Client: The site I'm looking at has a phenylalanine on a helix, in among the binder's side chains. The target is restriction endonuclease subunit S from Bacteroidota, possibly just one domain of it.

Target sequence: MNTIRYQLYEQILNQENEFVQVKDTLNYEQPTKYLITNTDYSSDISLIPVLTANKAFILGYTNEEFGIYDKGQCIIFDDFTMDTKFVDFPFKVKSSAIKILTAKPNVNLKFIFEYLLFLNLSSNEHKRHYISEIEPMEIQLPNYIQQKHVADFLSSIDDKVKTEFEIHMLLIKQKQYLLANLFI

Starting minibinder: GREERKRELRALMDFLAEHMIEPTRMLQEAARSGSGMSPEERRDLSSFLGALSGLYASKARELAAL

Co-folded model of the target and the binder:
């Protein structure tokens, strides 16, 4: 599945598309409004996840009912690790080092997210260190309709992978149950 | 092994073919009606369908070589 994502972008980029800078496709929002205030985190996954600026994407969970980012899809960019995450759930953040990115008009956020991942795989073997190094980069941007078709296809891959993983985990649990009951 | 790779390739091809159905239908409808999509929108959808078709053909060649 990862190889097909890469090959899809190679096909799209062989077409004649408009060149834009990455910064012209995304809005930046400071994470300050969403900073956690109580660092005594819960392990209850039904609560609001607290995102961190380091490799541990989710640090824990909070029962705080204020300062929650709940404005829909966004990209979380970690300034220290250069990790990029697509987030479609409500959250708070631990650190101001996180960049919160949303799509500008006529831009599909999932398309840009996957394009940023493609750039890391195609250009070199180490990550870029700062969004200011990425923002001035020129990229090819098809019109919104093509972006959406590409993004929907990639989301279908994500859904298929998630479903296969969930089925696999259920089969492991069923096997463990059956083995535990062989002593009859 | 070889049989596992064949199964993977067939699954990928089925997945690609499934996602080619709606774009194909949309382009056929636009061609018949002459409305609902601009020439630019039709070109872009055709380009996306072409990308999927290219990937399908690539996997079919890989499968045939196994």
């Amino acid at each position: 599945m990862n190889t097909i994502r890469y090959q899809l972008y190679e096909q799209i980029l062989n077409q004649e598309n408009e060149f834009v800078q990455v910064k012209d496709t995304l809005n930046y929002e400071q994470p300050t409004k969403y900073l956690i205030t109580n660092t005594d985190y819960s392990s209850d996954i039904s609560l609001i996840p607290v995102l961190t600026a380091n490799k541990a994407f989710i640090l824990g969970y909070t029962n705080e009912e204020f300062g929650i980012y709940d404005k829909g899809q966004c990209i979380i960019f970690d300034d220290f690790t250069m990790d990029t995450k697509f987030v479609d759930f409500p959250f708070k953040v631990k650190s101001s080092a996180i960049k919160i990115l949303t799509a500008k008009p006529n831009v599909n956020l999932k398309f840009i997210f996957e394009y940023l991942l493609f750039l890391n795989l195609s250009s070199n073997e180490h990550k870029r260190h700062y969004i200011s190094e990425i923002e001035p980069m020129e990229i090819q941007l098809p019109n919104y309709i093509q972006q959406k078709h590409v993004a929907d296809f990639l989301s279908s891959i994500d859904d298929k992978v998630k479903t296969e993983f969930e089925i696999h985990m259920l089969l492991i649990k069923q096997k463990q149950y059956l083995l535990a009951n062989l002593f009859i | 092994g070889r049989e596992e790779r064949k199964r993977e390739l067939r699954a990928l091809m089925d997945f690609l073919a499934e996602h080619m159905i709606e774009p194909t239908r949309m382009l056929q409808e636009a061609a018949r009606s002459g409305s609902g999509m601009s020439p630019e929108e039709r070109r872009d959808l055709s380009s996306f369908l072409g990308a999927l078709s290219g990937l399908y053909a690539s996997k079919a060649r890989e499968l045939a070589a196994l």

How do the two fit together?

Consultant: That phenylalanine is the target's F153. Helices 1 and 2 of the binder lie across its helix and the target's N-terminal helix. Every structure and binding effect I describe is computed, with no measurement behind it. Each design is compared with the best so far, which I call the template.

Client: What does L12E do? The binder's L12, on helix 1, rests against the target's M1.

Consultant: The predicted effect is positive, and this design becomes the template. E12 lies against the target's I4, while the binder's D44 picks up contacts with target residues I145 and Q146. Glutamate may suit a partly exposed spot, though the contacts don't establish why it beats leucine.

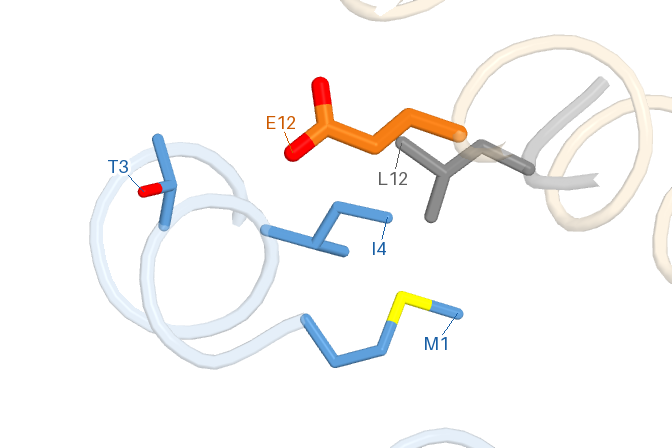
L12E beside target residues M1, T3 and I4, with the old side chain in gray, the new one in orange and the target's residues in blue. Dashes in these pictures mark polar contacts in a single prediction; the text counts only contacts that most of the models share.

Client: One turn along, the template's L16 touches the target's F153. What about L16D?

Consultant: That is computed to be highly unfavorable, so leucine stays. The binder can no longer be placed on the target with any confidence. A likely reason is that aspartate removes hydrophobic surface and puts a charge where water has little access.

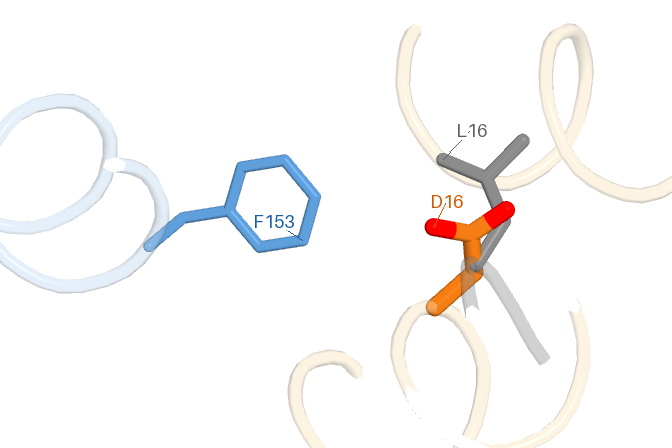
L16D with the target's F153.

Client: The binder's L52 meets F153 from helix 2. How does L52Y fare?

Consultant: It is predicted to be very damaging and is not kept. No reliable bound arrangement emerges, so there are no new contacts to read. I suspect that a space suited to leucine cannot take a longer, rigid ring with a hydroxyl at its tip.

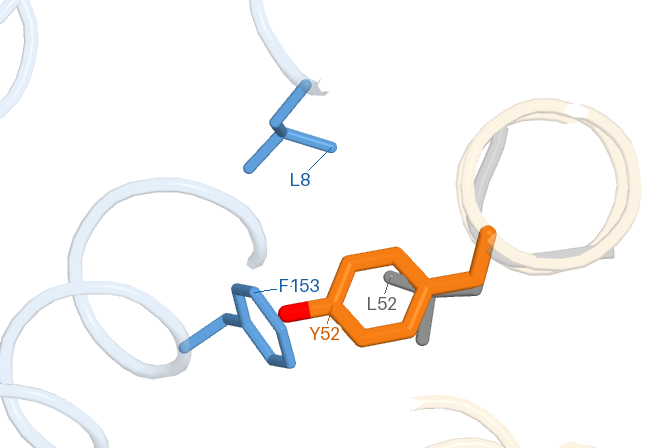
L52Y, laid onto the earlier design's pose, with target residues L8 and F153.

Client: The binder's D44 hydrogen-bonds to the target's N143 and touches N143, I145 and Q146. What happens with D44A?

Consultant: The predicted effect is strongly positive, and A44 joins E12 in the template. Alanine gives up N143 but keeps I145 and Q146. The binder's E40 now reaches I145 too, and its L55 touches the target's I4. Holding a carboxylate beside hydrophobic I145 probably costs more than the hydrogen bond repays, and alanine is also a much better helix former.

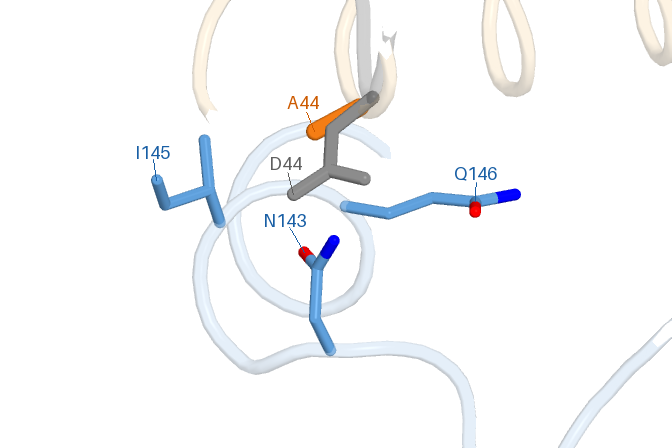
D44A with target residues N143, I145 and Q146.

Client: And E12I, where the template's glutamate lies against the target's I4?

Consultant: That replacement is predicted to be tolerated, with no real gain, so E12 remains. The isoleucine touches the target's M1 as well as I4. Apparently this position can do without a negative charge.

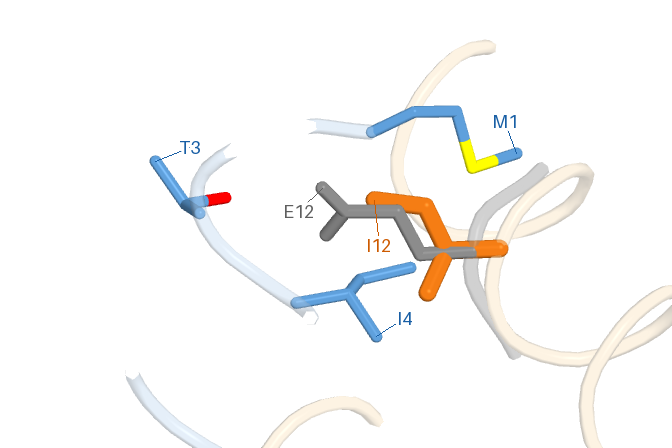
E12I with target residues M1, T3 and I4.

Client: The binder's F48 sits against the target's H149, V150 and F153. What is the outcome of F48M?

Consultant: It is computed to be strongly unfavorable, and F48 stays. Methionine keeps those neighbors and adds the target's L8. The binder's S47 gains hydrogen bonds to target Q15 and Q146, and its A51 meets target Q11, while its L55 loses I4. A longer contact list can mislead: a flexible chain probably cannot match the broad, rigid face that phenylalanine offers the nearby rings.

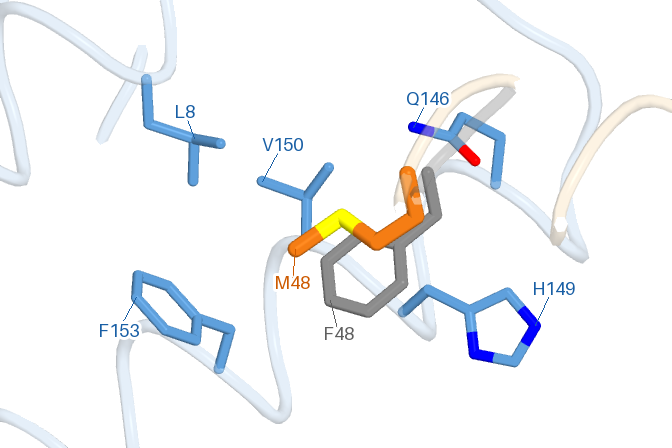
F48M with target residues L8, Q146, H149, V150 and F153.

Client: Further along helix 2, L55 touches the target's I4 and Q7. How about L55V?

Consultant: This one is predicted to be advantageous, so the template now carries E12, A44 and V55. Valine contacts the target's Q7 and L8. Elsewhere on the binder, E12 hydrogen-bonds to the backbone of target M1, L16 reaches target I4, and K59 hydrogen-bonds to target T3. The shorter side chain may let the target's N-terminal helix settle closer.

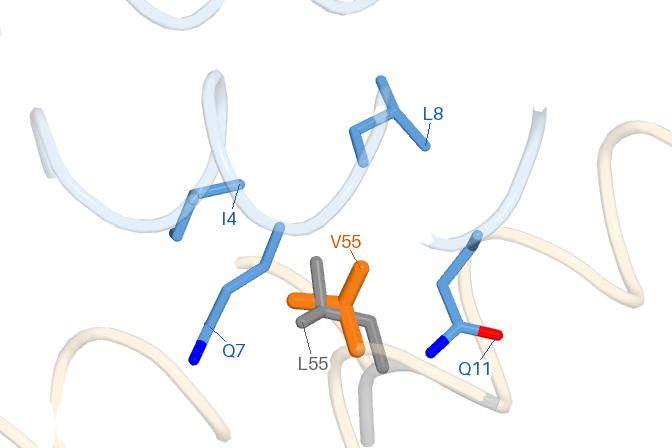
L55V with target residues I4, Q7, L8 and Q11.

Client: With the binder's E12 now bonded to the M1 backbone and touching I4, what does E12M do?

Consultant: The predicted effect is neutral, and the template is unchanged. Methionine loses the hydrogen bond but lies against both of those target residues, so nonpolar contact may make up the difference.

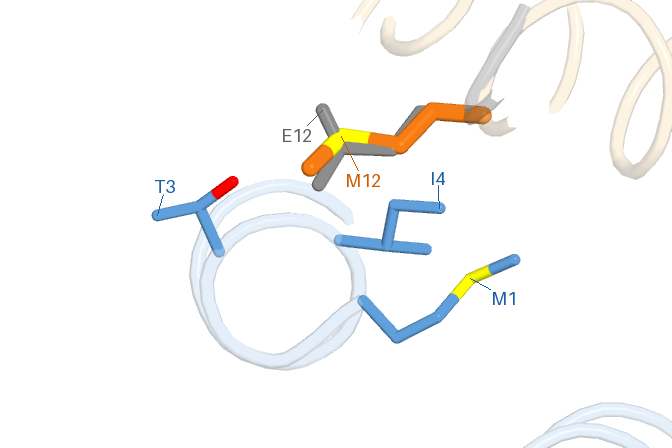
E12M with target residues M1, T3 and I4.

Client: The binder's R43 has no lasting contact with the target. What about R43K?

Consultant: It is computed to make no appreciable difference, so arginine stays. Lysine finds no steady partner either, as one might expect when swapping positive side chains outside the interface. A hydrogen bond appears between the binder's H19 and the target's S156, without evident benefit.

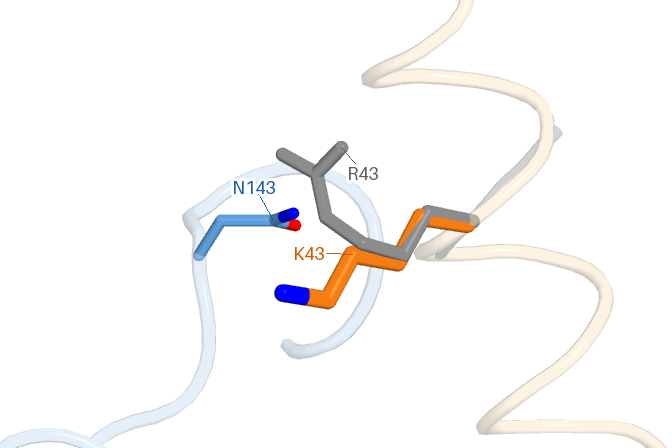
R43K with the target's N143.

Client: What if E12F replaces the glutamate that meets the target's M1 backbone and I4?

Consultant: The predicted effect is sharply negative, and the design is set aside. Phenylalanine touches I4 but makes no bond to M1. The binder's F15 loses target M1, its L16 loses I4, and its K59 loses the bond to T3, although H19 gains one to S156. Since isoleucine and methionine are tolerated, the trouble is probably the bulky ring disturbing the target's N-terminus.

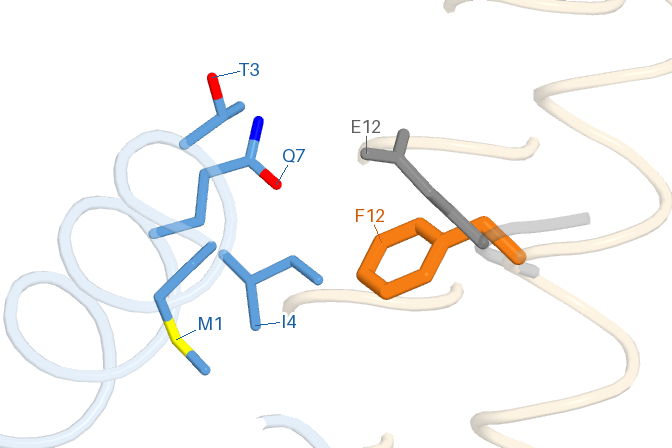
E12F with target residues M1, T3, I4 and Q7.

Client: The template's L16 bridges the target's I4 and F153. How does L16Y compare?

Consultant: It is predicted to be severely damaging, so L16 is retained. Tyrosine keeps both contacts and even hydrogen-bonds to the I4 backbone. However, the binder's E12 and F15 let go of target M1, and K59 loses its bond to target T3. Taken with aspartate, this suggests that the position needs a nonpolar side chain of moderate size.

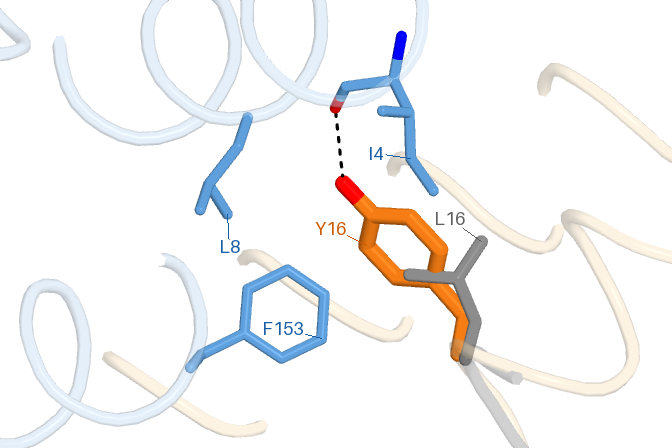
L16Y with target residues I4, L8 and F153.

Client: The binder's S47 has a backbone hydrogen bond with the target's Q15. What comes of S47Q?

Consultant: The design is computed to be level with the template, which keeps serine. The same bond persists with glutamine, presumably because a backbone interaction depends little on the side chain.

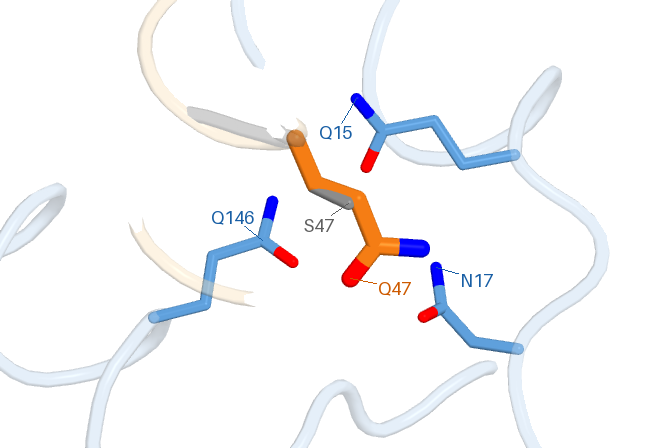
S47Q with target residues Q15, N17 and Q146.

Client: And E12N? The glutamate still bonds to the target's M1 backbone and rests on I4.

Consultant: Asparagine is predicted to be tolerated, no better and no worse, and is not adopted. It keeps the I4 contact without the hydrogen bond, which again suggests that neither the bond nor the charge is essential.

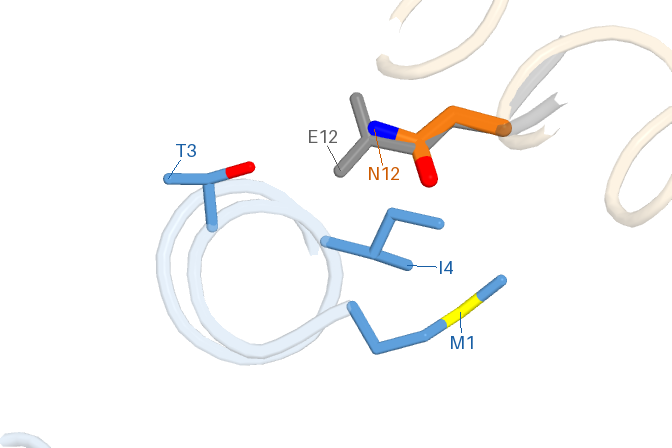
E12N with target residues M1, T3 and I4.

Client: The binder's S58 only grazes the target's Q7. What does S58L do?

Consultant: Its predicted effect is negligible, so S58 stays. Leucine makes fuller contact with Q7, but laying a hydrocarbon against a polar side chain at the rim probably earns little.

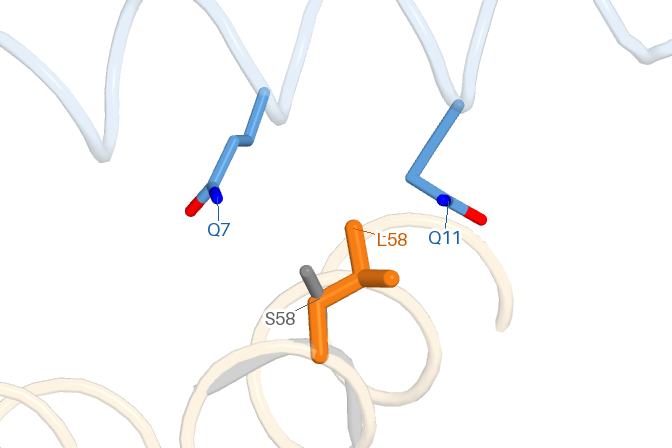
S58L with target residues Q7 and Q11.

Client: The binder's A51 is just within reach of the target's L8, Q11, I12 and Q15. How does A51L turn out?

Consultant: It is computed to be neutral, and alanine remains. Leucine does settle against all of those residues, so there seems to be room for it. The contacts don't explain why that brings no gain.

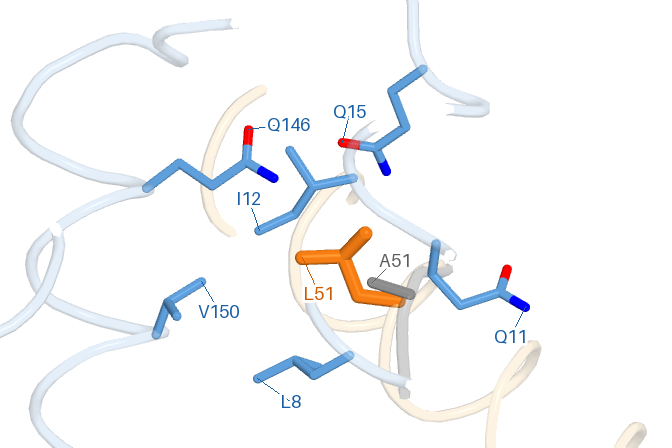
A51L with target residues L8, Q11, I12, Q15, Q146 and V150.

Client: On helix 1, the binder's H19 lies against the target's F153 and S156. What about H19V?

Consultant: That is computed to be very unfavorable, and histidine is kept. Valine touches F153 but not S156. The binder's F15 also loses S156 while gaining target I4, and its L16 comes off F153. The short, branched side chain seems to unsettle the packing along helix 1.

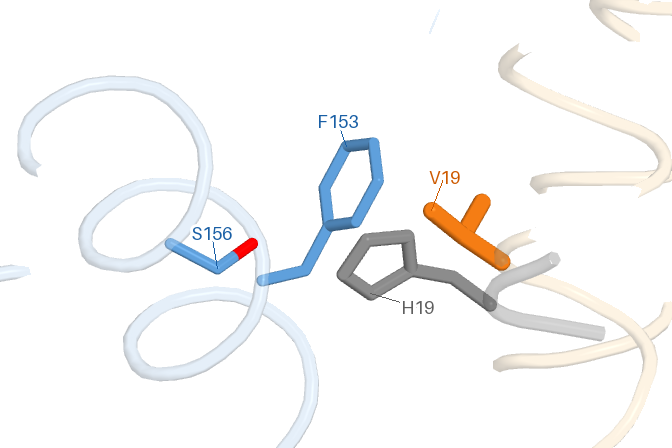
H19V with target residues F153 and S156.

Client: Which design is best overall?

Consultant: The one carrying L12E, D44A and L55V. It is computed to be far more favorable than the start, and its interface is modelled with confidence.

Final sequence: GREERKRELRAEMDFLAEHMIEPTRMLQEAARSGSGMSPEERRALSSFLGALSGVYASKARELAAL

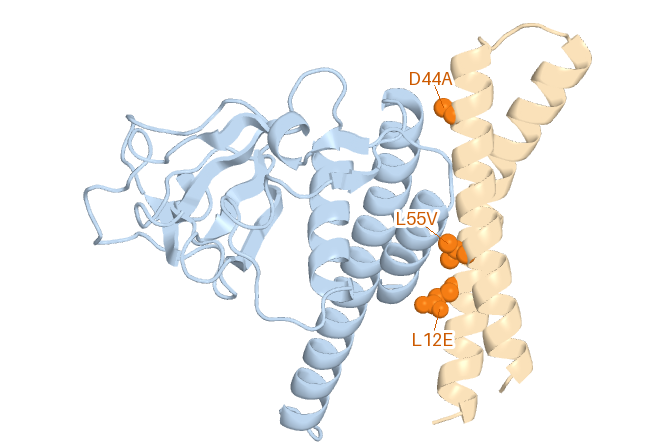
The whole final complex, with the target in pale blue, the binder in pale orange and the side chains changed by L12E, D44A and L55V as orange spheres.

Client: So what does this target want from a binder?

Consultant: The predictions favor a closely fitted cluster around the target's F153: leucines at binder positions 16 and 52, phenylalanine at 48 and histidine at 19. The binder's F15 belongs to that cluster, and its L45 and K59 hold the target's H149 and N-terminal helix respectively, though no replacement tests these residues.

On the flanks, the predictions favor small nonpolar side chains, with alanine at 44 against the target's I145 and Q146, and valine at 55 against its Q7 and L8. Binder position 12 accepts glutamate, asparagine, isoleucine or methionine, while the replacements at 43, 47, 51 and 58 change little.

They argue against aspartate at 16, tyrosine at 16 or 52, phenylalanine at 12, and trading the ring at 48 for methionine or the one at 19 for valine. Fit appears to matter more here than added contacts or hydrogen bonds.